# Shaping a minibinder against a DUF1579 protein

An arginine on a loop of the target sits at the heart of this site, where the starting binder meets it with hydrophobic packing, a backbone hydrogen bond and a salt bridge. The target is a DUF1579 domain-containing protein from Actinomycetota, possibly a single domain of it, and the binder is a helical miniprotein of 94 residues. All structures and binding effects here are computed, and none has been measured at the bench.

Target sequence: MPDDASALEPLIGTWDIEASAPGGEWSGTGRTTFEWLLGHAFVLERSAVDHPDAPDSHAVVAPAAEGHGWTQHYFDSRGVVRLYEMGFDGREWTLLRRTPDFSPLSFHQRYVGTFSEDGGVIDGQWEMSDDGAEWRSDFRLTYRRVR

Starting binder: DAYELLERLEARAIAAERAGGSISEKRAVFRSIRRELRASSELSPAQRRALERVFERFGRAARHPAFVASGSFFYDLFGEARQALERVEEAERR

The predicted pose of the binder on its target:
Amino acid sequence: MPDDASALEPLIGTWDIEASAPGGEWSGTGRTTFEWLLGHAFVLERSAVDHPDAPDSHAVVAPAAEGHGWTQHYFDSRGVVRLYEMGFDGREWTLLRRTPDFSPLSFHQRYVGTFSEDGGVIDGQWEMSDDGAEWRSDFRLTYRRVR
Amino acid sequence: DAYELLERLEARAIAAERAGGSISEKRAVFRSIRRELRASSELSPAQRRALERVFERFGRAARHPAFVASGSFFYDLFGEARQALERVEEAERR
Repeated sequence: MPDDASALEPLIGTWDIEASAPGGEWSGTGRTTFEWLLGHAFVLERSAVDHPDAPDSHAVVAPAAEGHGWTQHYFDSRGVVRLYEMGFDGREWTLLRRTPDFSPLSFHQRYVGTFSEDGGVIDGQWEMSDDGAEWRSDFRLTYRRVR
Repeated sequence: DAYELLERLEARAIAAERAGGSISEKRAVFRSIRRELRASSELSPAQRRALERVFERFGRAARHPAFVASGSFFYDLFGEARQALERVEEAERR
């Protein structure tokens, strides 16, 4: 397998992010960066919201220990720590959490995002499931490339 | 005791989650729960300090709509609160 993280190049850069209710009742904005870490060994994601007191988060994307794909380790200023299985094929970006970790929940979580053809927008949402089969919307999260 | 307090507060928070309340309503529930925590006589000073730190972090998170609106918000709050109590108990066991 490749391998290095070169397959993740479409994520690299700075993005304006927008979280919103599925029905549009609320929205919030922020910014995230994806940067190469330790050469091209990992990708560091840093996210900040447009509110001085709101939590920031960091994540590290690493190759999966077995098989294909990646993992994402997520940390935020609330003390929440999560581990996601991450898939990315250049068009679809998925984050999936089914296994208990440091911040267990009684339900599963998933992000599913789709890159626009020019790579400048990731349109997606976070979802929740009690059984891993039926998923309901939690909130939308859209990334728009700044550079 | 402190765990029974958290269980009662969590039940109220999860009820609010299931009701599908607005951000404003969920924030109000958060503030109400925090006031009750502060007023409780069921907490040792160490437990109070530990829980207040957790509620401070989540109070800041609640200012961003995605965090407070998320179905995970109260579950994460009380998960962190229980972990904080466990750490206090471990330290006191010595």

That arginine is the target's Arg78, and the binder surrounds it with Arg57, Phe58, Ala61, Phe67 and Asp76. The binder's fourth helix lies against the target's Trp26, while its fifth reaches Arg82, Phe102 and Phe107. Each variant is compared with the working design, meaning the best one so far.

## Ala66→Phe

Ala66→Phe is predicted to destabilize the complex. This alanine, on the binder's fourth helix, packs against the target's Trp26 and Phe139. Phenylalanine keeps those partners and adds Ala19, so its contacts alone don't explain the loss. The rigid ring may simply fit awkwardly.

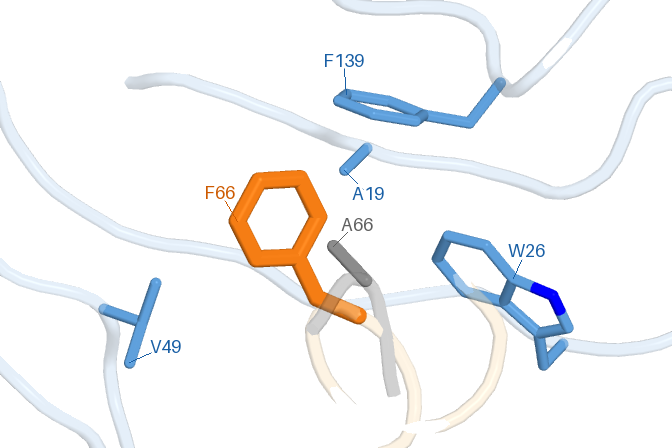
Ala66→Phe beside the target's Ala19, Trp26 and Phe139, with the old side chain gray, the new one orange and target residues blue. Only one of the repeated predictions is pictured each time, with dashes for its possible hydrogen bonds; the discussion ignores those that don't recur across predictions.

## Phe67→Leu

With Phe67→Leu, modelled binding deteriorates. Next along the same helix, the binder's phenylalanine spans the target's Pro55 and Arg78, whereas leucine touches only the proline. A flat ring is a good partner for both residues, and the smaller side chain probably cannot bridge them.

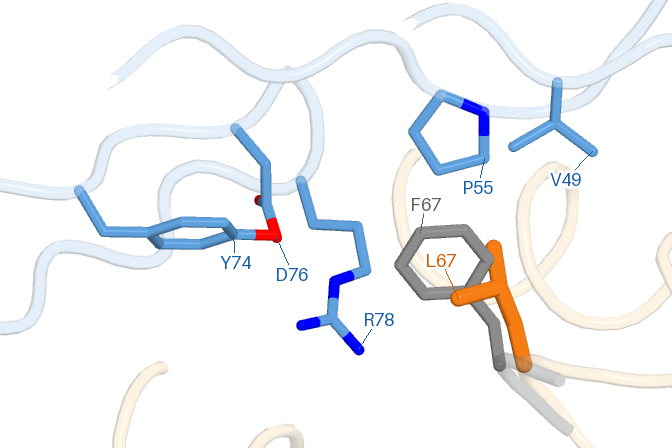
Phe67→Leu near the target's Val49, Pro55 and Arg78.

## Gln83→Ser

By the model's reckoning, the Gln83→Ser variant binds about as well as the working design. From the binder's fifth helix, glutamine hydrogen bonds to the backbone of the target's Phe102, while serine makes no lasting contact. The bond seems to add little, perhaps because water can replace it. Gln83 stays.

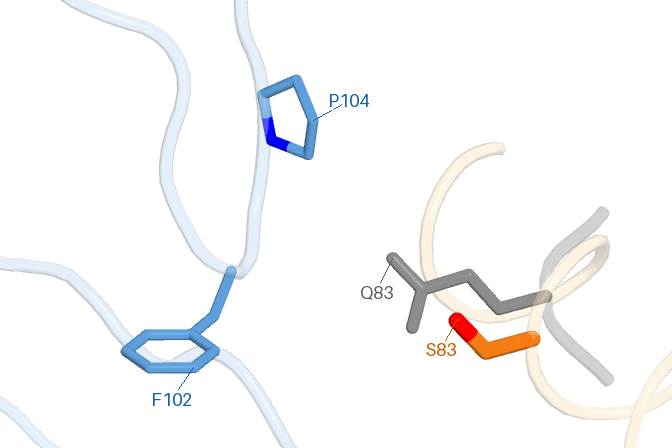
Gln83→Ser with the target's Phe102 and Pro104.

## Asp76→Tyr

The model suggests that Asp76→Tyr severely hinders recognition of the target. The aspartate, also on the binder's fifth helix, forms salt bridges with the target's Arg78 and Arg82 and packs on its Val80. Tyrosine packs on the target's Arg82, Leu105 and Phe107 and hydrogen bonds to Arg97 and Gln109. These new contacts apparently cannot make up for removing the negative charge that pairs with the arginines.

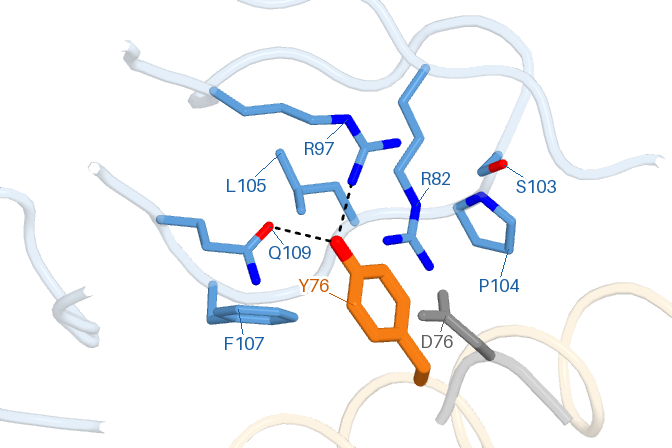
Asp76→Tyr among the target's Arg82, Arg97, Leu105, Phe107 and Gln109.

## Phe58→Met

If the binder takes Phe58→Met, the complex should form about as readily, by prediction. Phe58, on the third helix, packs against the target's Arg78, and methionine does likewise. A long, flexible, nonpolar chain seems an adequate substitute for the ring, but with no gain the working design keeps phenylalanine.

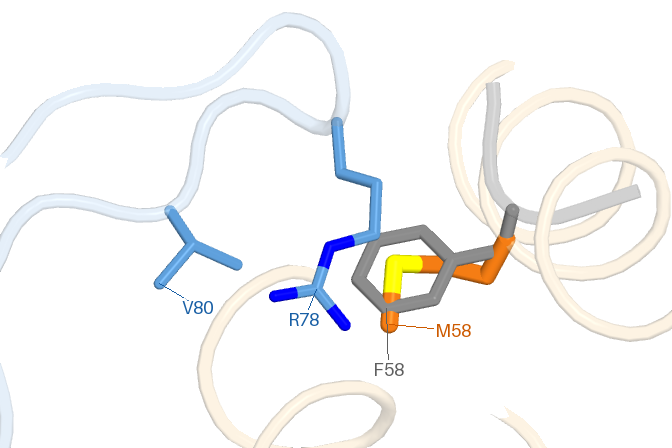
Phe58→Met beside the target's Arg78 and Val80.

## Phe58→Tyr

Phe58→Tyr sharply destabilizes the modelled complex. The ring still lies on the target's Arg78, but the binder's Arg57 and Ala61 no longer pack against that residue. The added hydroxyl may be hard to accommodate, disturbing the cluster around the arginine.

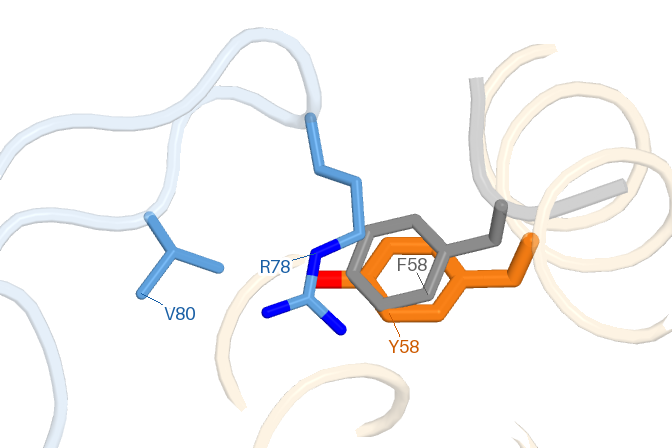
Phe58→Tyr with the target's Arg78 and Val80.

## Ala61→Val

For Ala61→Val, the prediction is that binding worsens. One turn further along the binder's third helix, alanine touches the target's Pro55 and Arg78, and valine has the same partners. The contacts give no clear cause, though a β-branched residue suits a helix less well and may crowd this spot.

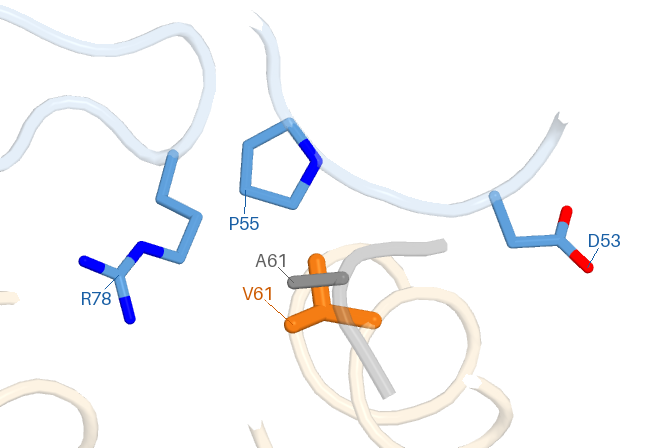
Ala61→Val near the target's Asp53, Pro55 and Arg78.

## Asp76→Val

The Asp76→Val variant is computed to be a far weaker binder than the working design. The model cannot place it on the target with confidence, so there are no new contacts to read. Valine cannot form the aspartate's salt bridges to the target's Arg78 and Arg82, which again points to charge.

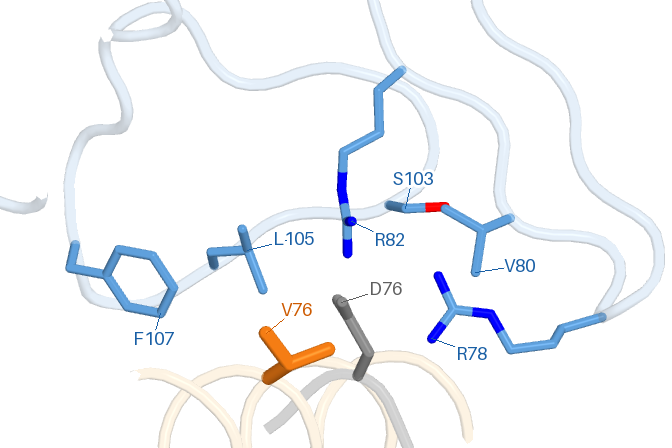
Asp76→Val with the target's Arg78, Val80 and Arg82.

## Phe58→Arg

Our model suggests that Phe58→Arg greatly impairs recognition. The new side chain packs on the target's Arg78 as phenylalanine did, but brings a positive charge up against another. The binder's Arg57 loses its packing and backbone hydrogen bond to Arg78, and Ala61 loses touch with it too. Repulsion is the likely culprit.

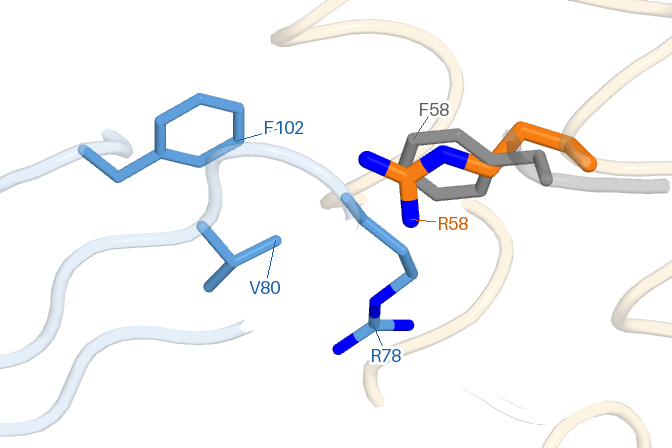
Phe58→Arg near the target's Arg78, Val80 and Phe102.

## Phe58→Leu

With Phe58→Leu, the complex is expected to form less readily. Leucine retains the contact with the target's Arg78, so the reason is not obvious. Since methionine is tolerated, aromaticity seems unnecessary, and leucine may instead lack the reach or shape to cover the arginine well.

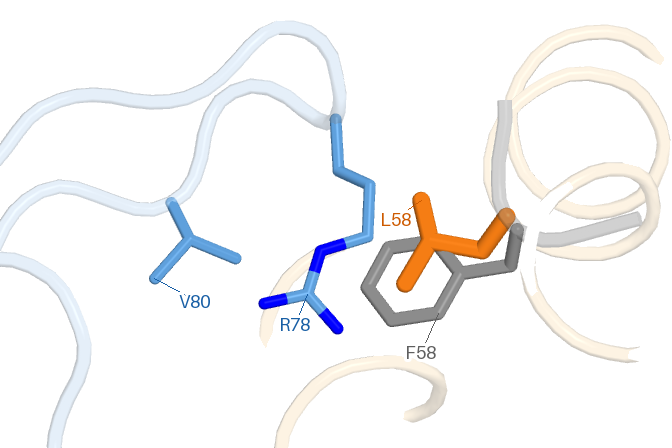
Phe58→Leu beside the target's Arg78 and Val80.

## Phe58→Ile

Phe58→Ile makes the predicted complex less stable. Isoleucine also packs on the target's Arg78, but the binder's Arg57 lets go of that residue and Ala61 comes off the target's Pro55. A new salt bridge from the binder's Arg60 to the target's Asp53 does not compensate. Taken together, the variants suggest that position 58 prefers a long, nonpolar side chain without aliphatic branching.

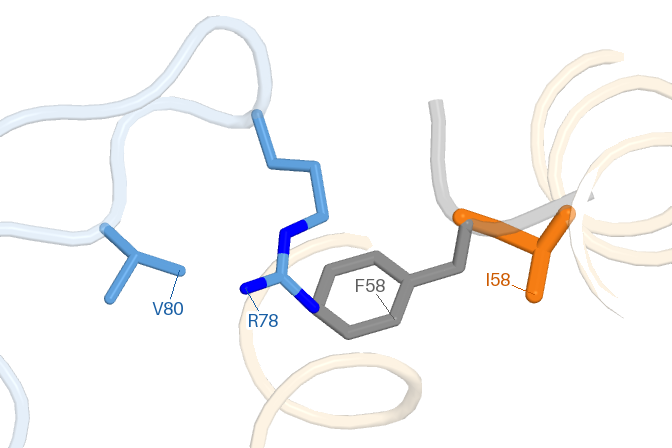
Phe58→Ile with the target's Arg78 and Val80.

## Ser72→His

The takeaway for Ser72→His is that predicted binding declines. This serine, early in the binder's fifth helix, packs on the target's Leu105 and Phe107. Histidine keeps Phe107 and trades Leu105 for Met128, while the binder's Ser70 loses its hydrogen bond to the target's Asp138. The bulkier, polar ring may sit poorly among these hydrophobic neighbors.

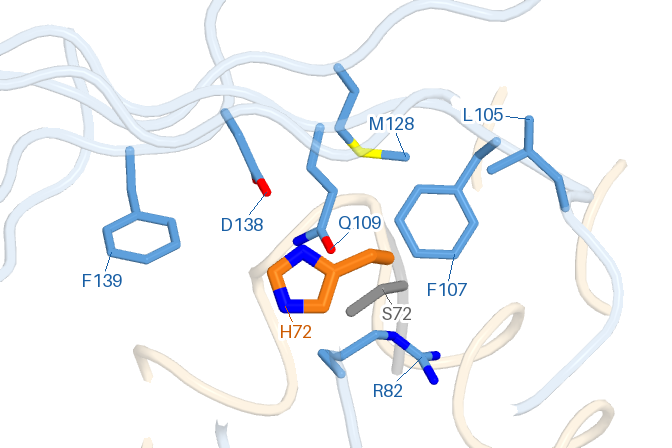
Ser72→His among the target's Leu105, Phe107, Met128 and Asp138.

## Glu80→Val

By the model's reckoning, the Glu80→Val variant is a stronger binder than the working design. The glutamate, on the binder's fifth helix, packs on the target's Gly79 and has no salt bridge to the target. Valine keeps that contact and adds the target's own Val80, so a compact hydrophobic group plausibly suits this nonpolar patch better than a carboxylate.

Elsewhere, the binder's Phe67 gains the target's Val49 and Ala54, and Arg57 gives up its backbone hydrogen bond to the target's Arg78. This variant becomes the working design.

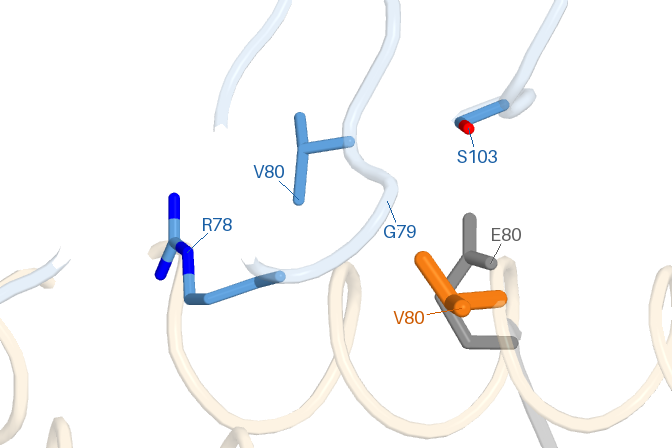
Glu80→Val beside the target's Arg78, Gly79 and Val80.

## Asp76→Leu

The model indicates that Asp76→Leu badly hinders recognition, and it finds no reliable binding arrangement. Leucine is close to aspartate in shape but cannot pair with the target's Arg78 and Arg82. With tyrosine and valine also faring so poorly, the lost carboxylate is the simplest common explanation.

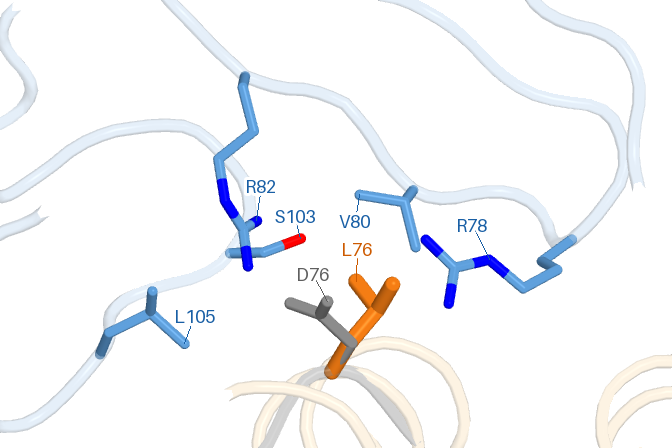
Asp76→Leu, laid onto the earlier design's pose, with the target's Arg78, Val80 and Arg82.

## Ser70→Ala

If the binder undergoes Ser70→Ala, the modelled complex forms about as readily. In the loop between the fourth and fifth helices, serine hydrogen bonds to the target's Asp138, whereas alanine packs on Phe139. The trade appears roughly even, and the serine stays.

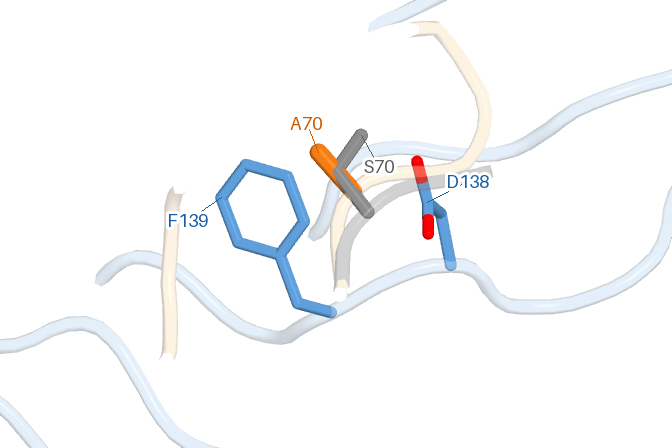
Ser70→Ala with the target's Asp138 and Phe139.

## Ala66→Leu

Ala66→Leu is predicted to stabilize the complex. In the current working design, the alanine touches only the target's Trp26, while leucine reaches Ala19 and Phe139 as well. Phenylalanine had these same partners, so the difference probably lies in fit, with the smaller, more adaptable leucine filling the hydrophobic space without strain. The comparison is imperfect, because phenylalanine was tested before Glu80→Val. Leu66 joins the working design.

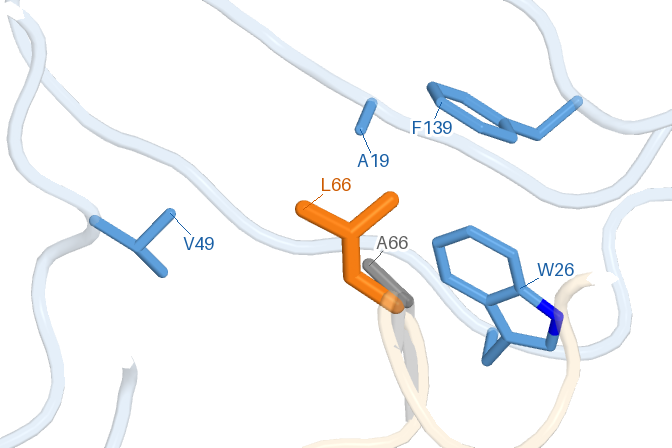
Ala66→Leu among the target's Ala19, Trp26 and Phe139.

## Ser70→Ala, revisited

When Ser70→Ala is made alongside Leu66, computed binding holds about steady. The hydrogen bond to the target's Asp138 is lost, and alanine now only grazes Asp138 and Phe139. The hydroxyl seems dispensable, perhaps because the backbone of the binder's Gly71 also bonds to that aspartate. Ser70 is retained.

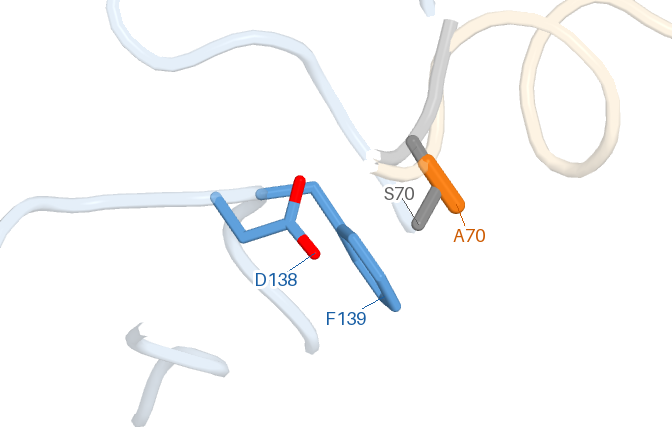
Ser70→Ala next to the target's Asp138 and Phe139.

## The final design

The best design carries Ala66→Leu and Glu80→Val. It is predicted to bind far better than the starting design, and its interface is modelled with confidence.

Final binder: DAYELLERLEARAIAAERAGGSISEKRAVFRSIRRELRASSELSPAQRRALERVFERFGRAARHPLFVASGSFFYDLFGVARQALERVEEAERR

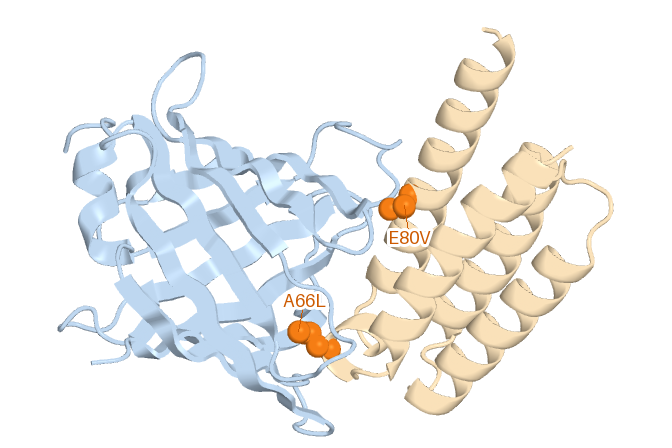
The whole final complex, with the target pale blue, the binder pale orange and the side chains that differ from the start as orange spheres.

## What this target wants

Above all, the predictions favor a negative charge at binder position 76, where aspartate pairs with the target's Arg78 and Arg82. Around Arg78 they favor nonpolar packing, with phenylalanine or methionine at binder position 58, a small alanine at 61, and phenylalanine at 67 against the neighboring Pro55.

The predicted gains come from moderately sized aliphatic side chains on nonpolar patches. Leucine at binder position 66 suits the target's Ala19, Trp26 and Phe139, and valine at 80 suits its Gly79 and Val80. Serine is preferred over histidine at binder position 72, while the side-chain hydrogen bonds from 70 and 83 appear optional.

The models argue most strongly against replacing the binder's Asp76 with an uncharged side chain, or putting a positive charge or a tyrosine hydroxyl at 58. They also disfavor branched aliphatic residues at 58 and 61, leucine at 67 and phenylalanine at 66. Extra contacts alone are a poor guide on this surface, where charge and shape seem to matter more.